# A nanobody against the helix and strand of a ubiquitin-like domain

A leucine on the target's helix stood out in the starting model, with four nanobody side chains gathered around it. Beside that helix ran a strand whose backbone was open to hydrogen bonding. The target was a ubiquitin-like domain-containing protein from Eubacteriales.

Target sequence: MILVEVQVPVLNRRYDFELDEESLVADLTELVAELIREKEELTGKTEKHCFYVLEQERILREDETLEQQGVRNGNILYLI

Starting nanobody (VHH): EVQLVESGGGLVQAGGSLRLSCVASGITSGLKYMAWYRQPPGNERDWVATIDPLLITYADSVKGRFTVSRDNAKNTLYLQMNSLEPEDTATYYCWDHDRNIWGQGTLVTVSS

Modelled complex:
């Protein structure tokens, strides 16, 4: 597990997550988005999301892991 | 039939530590998406922490002080509570998200 900060710009909120860096980004994005949606009592479950890594200034590829893409403890991920 | 049983609650002084356990029975596929909640006396039930095979996340009020963990061999969920404050006084519940099952709760009282 690595500790990251997930920022959600449209909600103007941030969350701390420990994420399994060996899991695919596609799976992590889906689960994080669903968890945040449930906690904020939002609807509209059909939106697709991406992780943008602030320190790398890029959107993560969904078919690779966080580890494969060099995401580290303390990184900031924007859920867009 | 799946059942969740919390234990480990009790009376502890401020600054102290306590470890809660949640034992799951009747499970064949292991624990997945689980959470800890707490209900302070006279208040609503508040989310504390969530654990899943892919992630862990905490409420702001407990991060850095509480640690959730899992022992898959024992089908047991743990909540290690450090640096306890009187505001942590509550009945603590574990919750299985996918089955929508709650335990009966264990009372934690933190005295000043």
């Amino acid at each position: 597990m690595i500790l990251v900060e997930v920022q959600v710009p449209v909600l103007n909120r941030r969350y701390d997550f420990e994420l399994d860096e060996e899991s695919l980004v596609a799976d992590l994005t889906e689960l994080v988005a669903e968890l945040i949606r449930e906690k904020e009592e939002l609807t509209g479950k059909t939106e697709k999301h991406c992780f943008y890594v602030l320190e790398q200034e890029r959107i993560l590829r969904e078919d690779e892991t966080l580890e494969q893409q060099g995401v580290r403890n303390g990184n900031i991920l924007y859920l867009i | 039939e799946v059942q969740l049983v919390e234990s480990g609650g009790g009376l502890v002084q401020a600054g102290g530590s306590l470890r809660l356990s949640c034992v799951a029975s009747g499970i064949t596929s292991g624990l997945k998406y689980m959470a800890w909640y707490r209900q302070p006396p006279g208040n609503e039930r508040d989310w504390v922490a969530t654990i899943d095979p892919l992630l862990i996340t905490y409420a702001d009020s407990v991060k850095g002080r509480f640690t959730v963990s899992r022992d898959n061999a024992k089908n047991t969920l743990y909540l290690q509570m450090n640096s306890l404050e009187p505001e942590d006084t509550a009945t603590y519940y574990c919750w299985d998200h996918d089955r929508n099952i709650w335990g009966q709760g264990t009372l934690v009282t933190v005295s000043s």

All structures and effects on binding here were a prediction model's estimates, presumably reasonable but never measured. Residues are numbered sequentially along each chain, not by an antibody scheme.

The leucine, target Leu31, met binder Tyr33 in CDR1 and Asp52, Leu54 and Leu55 in CDR2. CDR2 also hydrogen-bonded to the target's backbone at Asp16, Glu18 and Asp20. Each variant was built on the current lead, initially this starting design, and compared with it.

## CDR2 between the helix and the strand

L55Y was predicted to impair binding severely. Binder Leu55 had nestled among target Phe17, Leu19, Leu31 and Val32, and with tyrosine the model could not place the nanobody reliably. This hydrophobic hollow probably had no room for a larger ring with a polar tip.

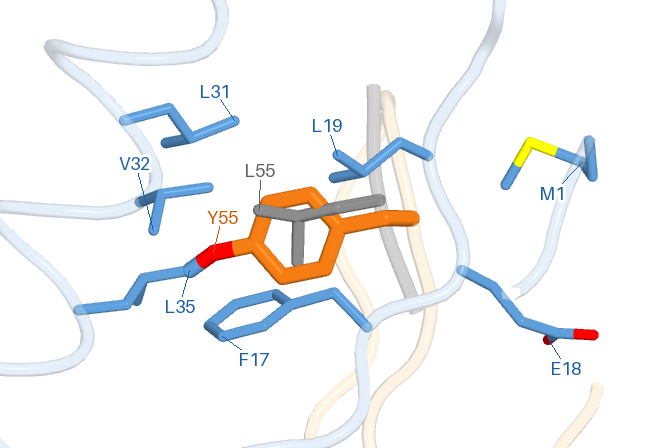
L55Y, with the old side chain in gray, the new one in orange and target residues, including Phe17, Leu19, Leu31 and Val32, in blue. Throughout, dashed lines are the polar contacts of just the one model drawn; the text goes by what most predictions agree on, which may be fewer bonds.

Y58H came out far behind in the prediction. Binder Tyr58 had only grazed target Asp16 and Glu18, yet histidine left no dependable binding arrangement. Such light contacts did not explain the loss.

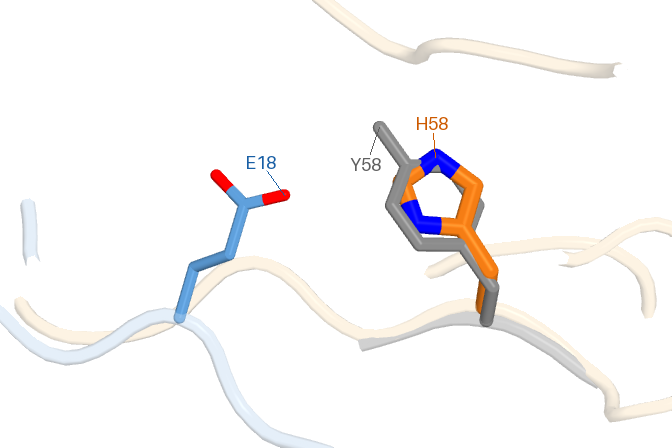
Y58H near target Glu18, with the variant laid onto the earlier design's pose.

L54M ranked far better and became the current lead. Methionine kept the binder's backbone hydrogen bond to target Asp20 and its packing against Asp27 and Leu31, while also reaching Ser23 and Leu28. Its longer, unbranched chain seemed able to enter a recess at the start of the helix that leucine could not fill.

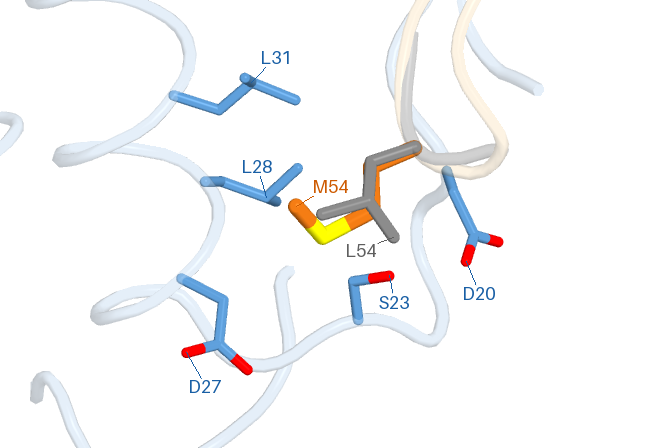
L54M among target Asp20, Ser23, Asp27, Leu28 and Leu31.

M54K+H97N was expected to hurt binding. Binder Lys54 formed a salt bridge with target Asp27 but lost Leu28, while Asn97 in CDR3 gave up histidine's hydrogen bond to target Glu38. Binder Tyr33 and Asp52 also came away from target Leu31, and binder Leu55 from target Leu35. The new charge pair apparently did not repay these losses, though neither replacement could be blamed alone.

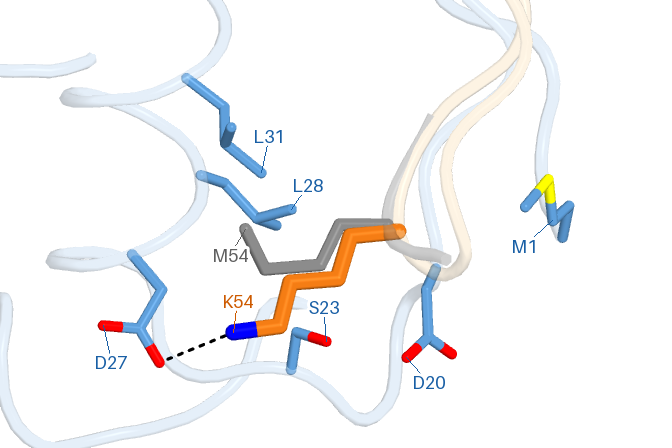
M54K with target Ser23, Asp27, Leu28 and Leu31.

I56K+T57F came out ahead in the prediction, and both replacements were carried forward. Binder Lys56 retained isoleucine's packing against target Met1 and Glu18 and its backbone bond to Glu18. Binder Phe57 lost threonine's hydrogen bond to the target Asp16 backbone, but added Tyr15 and Lys39 to the existing contacts with Phe17 and Leu35.

Elsewhere, framework Trp47 lost target Lys39, and binder His97 lost its bond to target Glu38. Broader nonpolar packing between strand and helix plausibly outweighed these costs, although the two replacements were not tested apart.

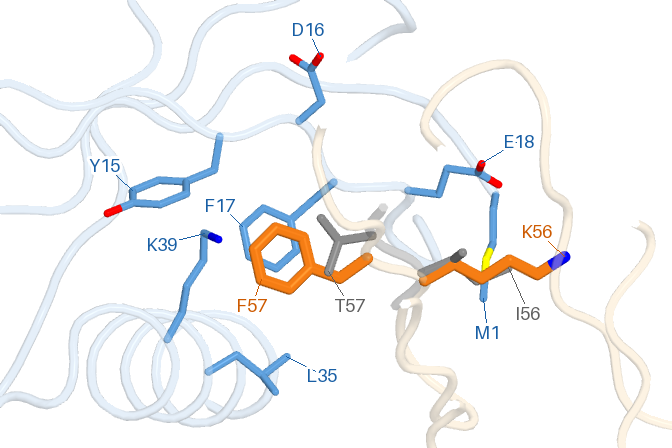
I56K+T57F against target Met1, Tyr15, Phe17, Glu18, Leu35 and Lys39.

F57I left predicted binding about the same, so phenylalanine stayed. Isoleucine still lay against target Tyr15, Phe17 and Leu35. It fell short of target Lys39, but binder Trp47 resumed that contact and His97 again bonded to target Glu38. An aromatic ring therefore seemed optional here.

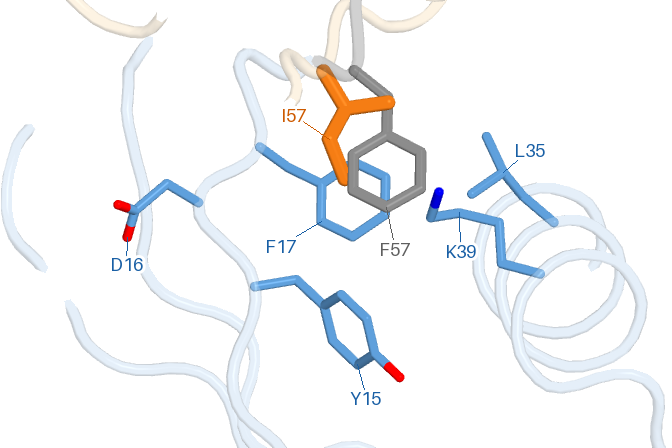
F57I beside target Tyr15, Phe17, Leu35 and Lys39.

F57P made the nanobody far less likely to bind, by the model. Where phenylalanine had bridged the target's strand and helix, proline yielded no trustworthy complex. Its constrained backbone and missing amide hydrogen may have distorted the stretch of CDR2 that paired with the strand.

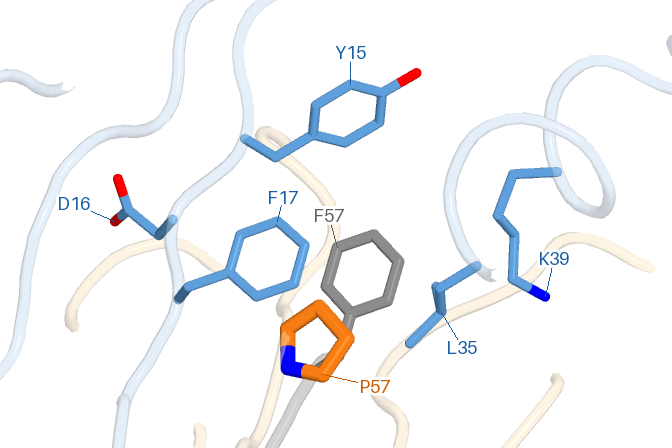
F57P with target Tyr15, Asp16, Phe17 and Leu35.

## The helix face, from CDR1 and CDR2

Y33R was predicted to improve binding and joined the current lead. Binder Tyr33 had by then rested against target Leu31 and Leu35 and hydrogen-bonded to Glu38. Arginine exchanged all of this for a salt bridge with target Glu34. A long, positive side chain probably suited this acidic flank of the helix better than a ring did.

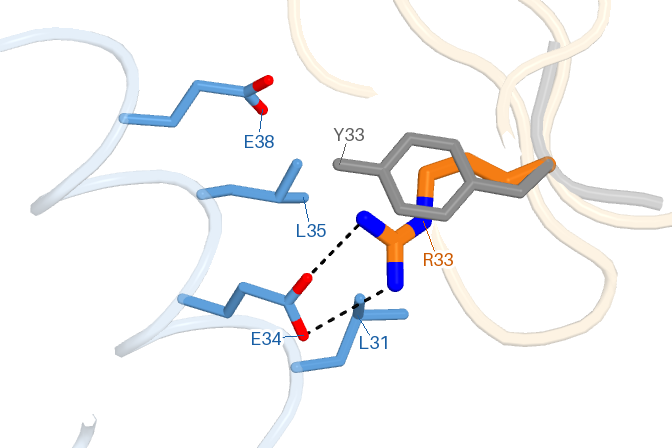
Y33R facing target Leu31, Glu34, Leu35 and Glu38.

M54L+H97Y ranked far worse. Binder Leu54 kept the backbone bond to target Asp20 and contact with Leu31, but lost Ser23, Asp27 and Leu28. Binder residue 97 hardly met the target before or after. New contacts from binder Trp47 to target Lys39 and binder Tyr58 to target Glu18 did not compensate. The earlier L54M result pointed to methionine's removal as the likely cause, without clearing H97Y.

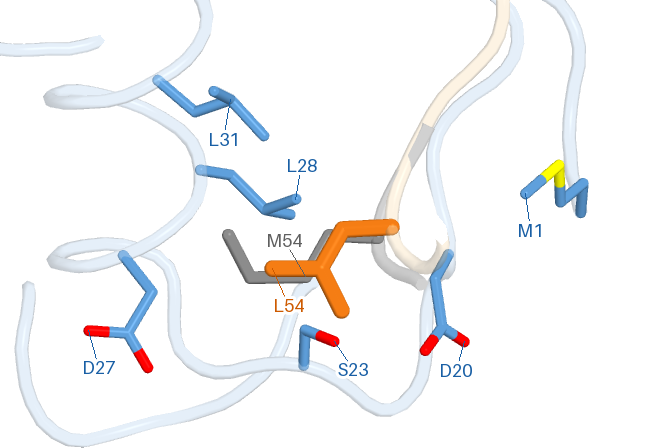
M54L beside target Asp20, Ser23, Asp27, Leu28 and Leu31.

With F57G, the design fell far behind in the prediction. Glycine merely brushed target Asp16 and Phe17, giving up the ring's packing. Binder Trp47 and Thr50 picked up helix contacts, but Met54 lost target Leu28 and Leu55 lost target Leu35. Removing the side chain appeared to loosen the neighbouring anchors too.

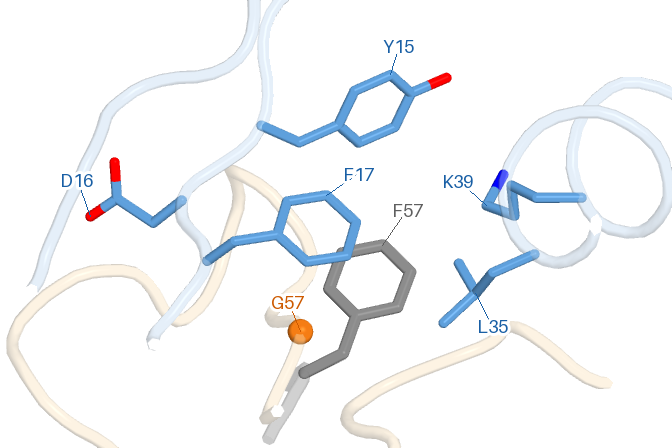
F57G with target Tyr15, Phe17, Leu35 and Lys39.

R33N was predicted to impair binding. The salt bridge to target Glu34 disappeared, and the short, neutral asparagine only skimmed target Leu31 and Leu35. Binder Trp47 and His97 regained target Lys39 and Glu38, respectively, without making up the difference, which suggested that arginine's charge and reach mattered.

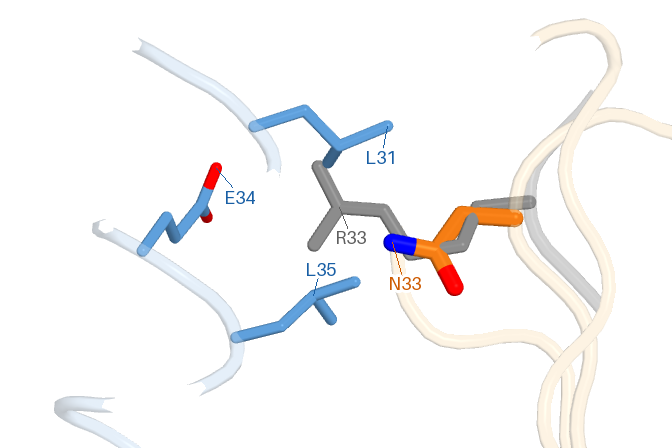
R33N near target Leu31, Glu34 and Leu35.

## The CDR2 turn and the strand edge

K56V ranked about level with the current lead and was not adopted. Binder Val56 reproduced lysine's packing against target Met1 and Glu18 and its backbone bond to Glu18. The positive charge thus seemed to add little, despite the nearby glutamate.

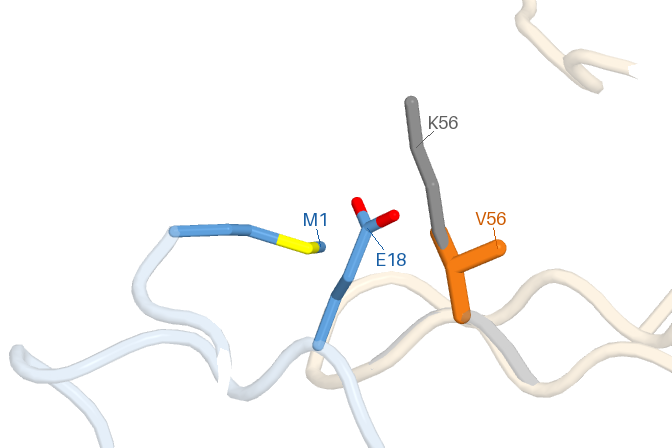
K56V alongside target Met1 and Glu18.

D52E was expected to hurt binding badly. Either acid touched target Leu31, but with glutamate binder Met54 lost target Leu28, while binder Trp47 and Tyr58 gained contacts. The extra methylene may have shifted the turn that positioned methionine.

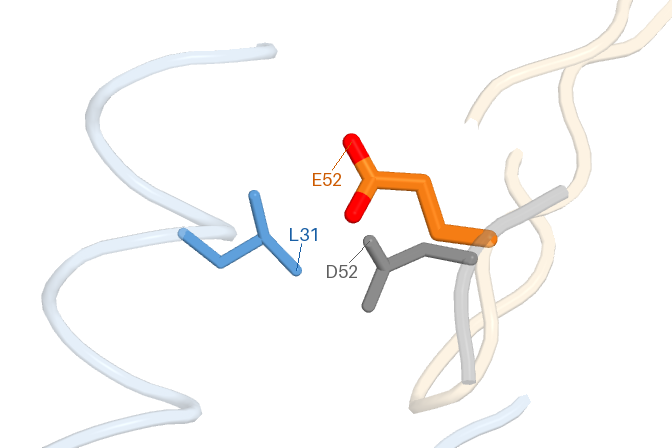
D52E next to target Leu31.

P53L ranked far worse. Binder Pro53 had lain only at the fringe of target Met1 and Asp20, and leucine scarcely reached Met1. Other binder residues even gained contacts, so the interface offered no clear explanation. Proline's rigidity may have held the turn in shape.

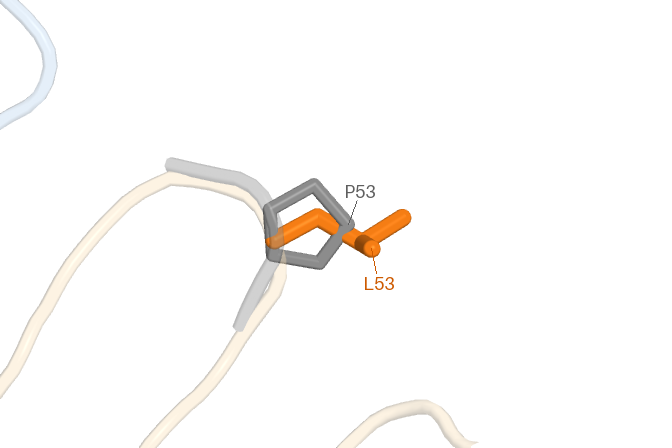
P53L, with no target residue close enough to be drawn.

By the model, M54Y was much less likely to bind. Tyrosine preserved the backbone bond to target Asp20 and contact with Leu31, but no longer met Ser23, Asp27 or Leu28. Binder Asp52 also lost target Leu31. The rigid ring was probably too broad for the recess that methionine entered.

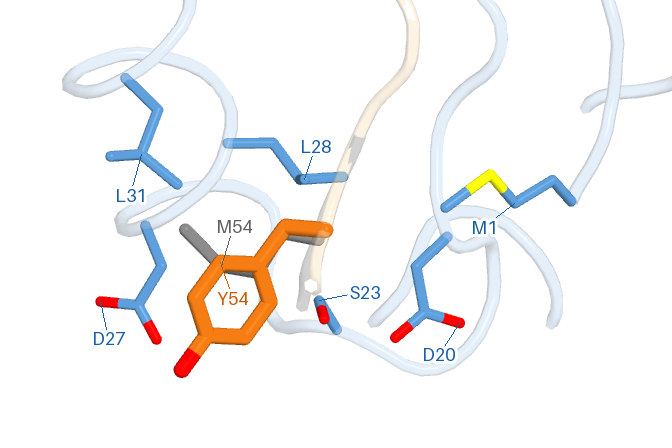
M54Y among target Asp20, Ser23, Asp27, Leu28 and Leu31.

K56L made no appreciable difference to predicted binding, and lysine remained. Binder Leu56 lost target Met1 but kept both the packing and the backbone bond with Glu18. As with valine, the main chain appeared to matter more than the choice of side chain.

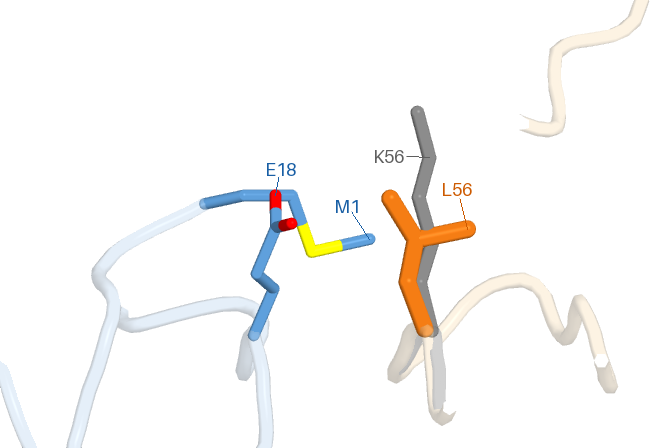
K56L beside target Met1 and Glu18.

M54N was predicted to impair binding greatly. Asparagine added a hydrogen bond to target Ser23 and stayed in touch with Asp20 and Leu31, but lost Asp27 and Leu28. Binder Asp52 again left target Leu31. A short polar group seemed a poor substitute for methionine's nonpolar reach.

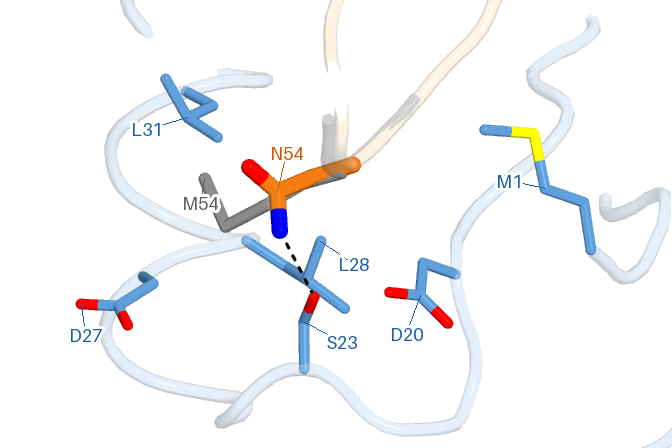
M54N with target Asp20, Ser23, Asp27, Leu28 and Leu31.

D52A came out far behind in the prediction. Alanine kept only a faint contact with target Leu31, although binder Trp47 gained target Lys39 and binder Tyr58 gained target Glu18. Since both a longer acid and a small neutral residue fared poorly, aspartate's particular geometry may have supported the turn.

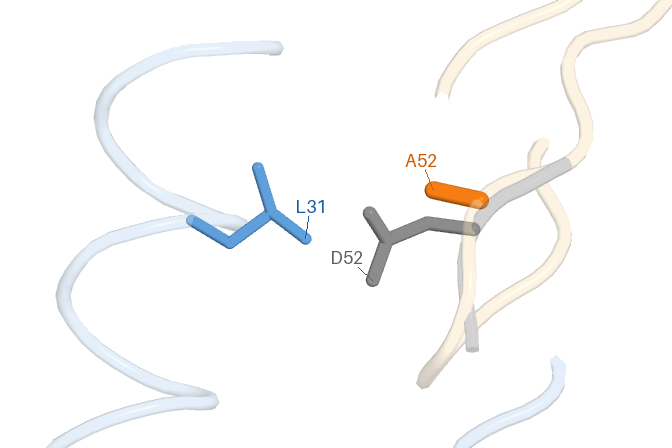
D52A near target Leu31.

## The CDR3 side

D98E ranked about the same and was not kept. Neither acid at this binder position made a lasting contact with the target, consistent with the unchanged prediction.

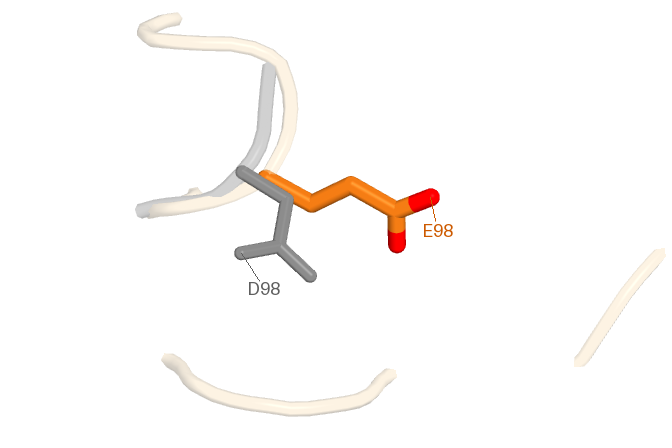
D98E, with no target residue near enough to be shown.

## The assembled interface

The best design overall carried Y33R+L54M+I56K+T57F. It ranked far better than the start, and its interface was predicted with confidence.

Final nanobody: EVQLVESGGGLVQAGGSLRLSCVASGITSGLKRMAWYRQPPGNERDWVATIDPMLKFYADSVKGRFTVSRDNAKNTLYLQMNSLEPEDTATYYCWDHDRNIWGQGTLVTVSS

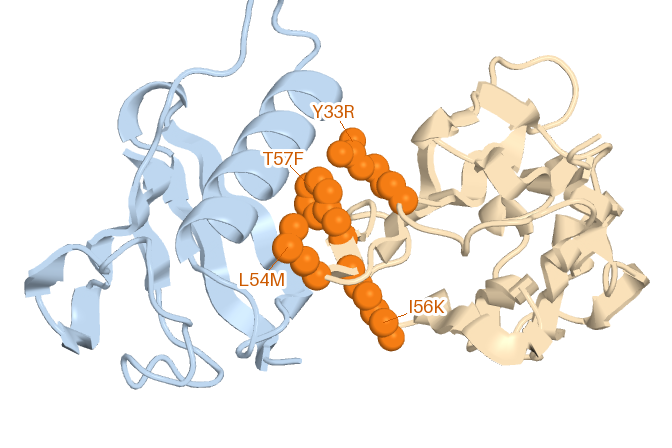
The final complex, with the target in pale blue, the binder in pale orange and side chains that differ from the start as orange spheres.

The predictions favored a CDR2 that bonded through its backbone to target Glu18 and Asp20 while setting hydrophobic side chains between strand and helix. Binder position 54 did best with flexible methionine reaching target Leu28, position 55 with leucine in the hollow by target Phe17 and Leu31, and position 57 with phenylalanine or isoleucine. Around this core, binder Arg33 paired with target Glu34, and framework Lys63, never varied, paired with target Asp16. Binder position 56 accepted lysine, valine or leucine, and position 98 either acid.

The predictions also favored keeping binder Asp52, Pro53 and Tyr58 despite their modest contacts. They argued against tyrosine at 54 or 55, leucine or asparagine at 54, glycine or proline at 57, and asparagine at 33. New polar contacts did not rescue any variant in which position 54 lost its hold on target Leu28.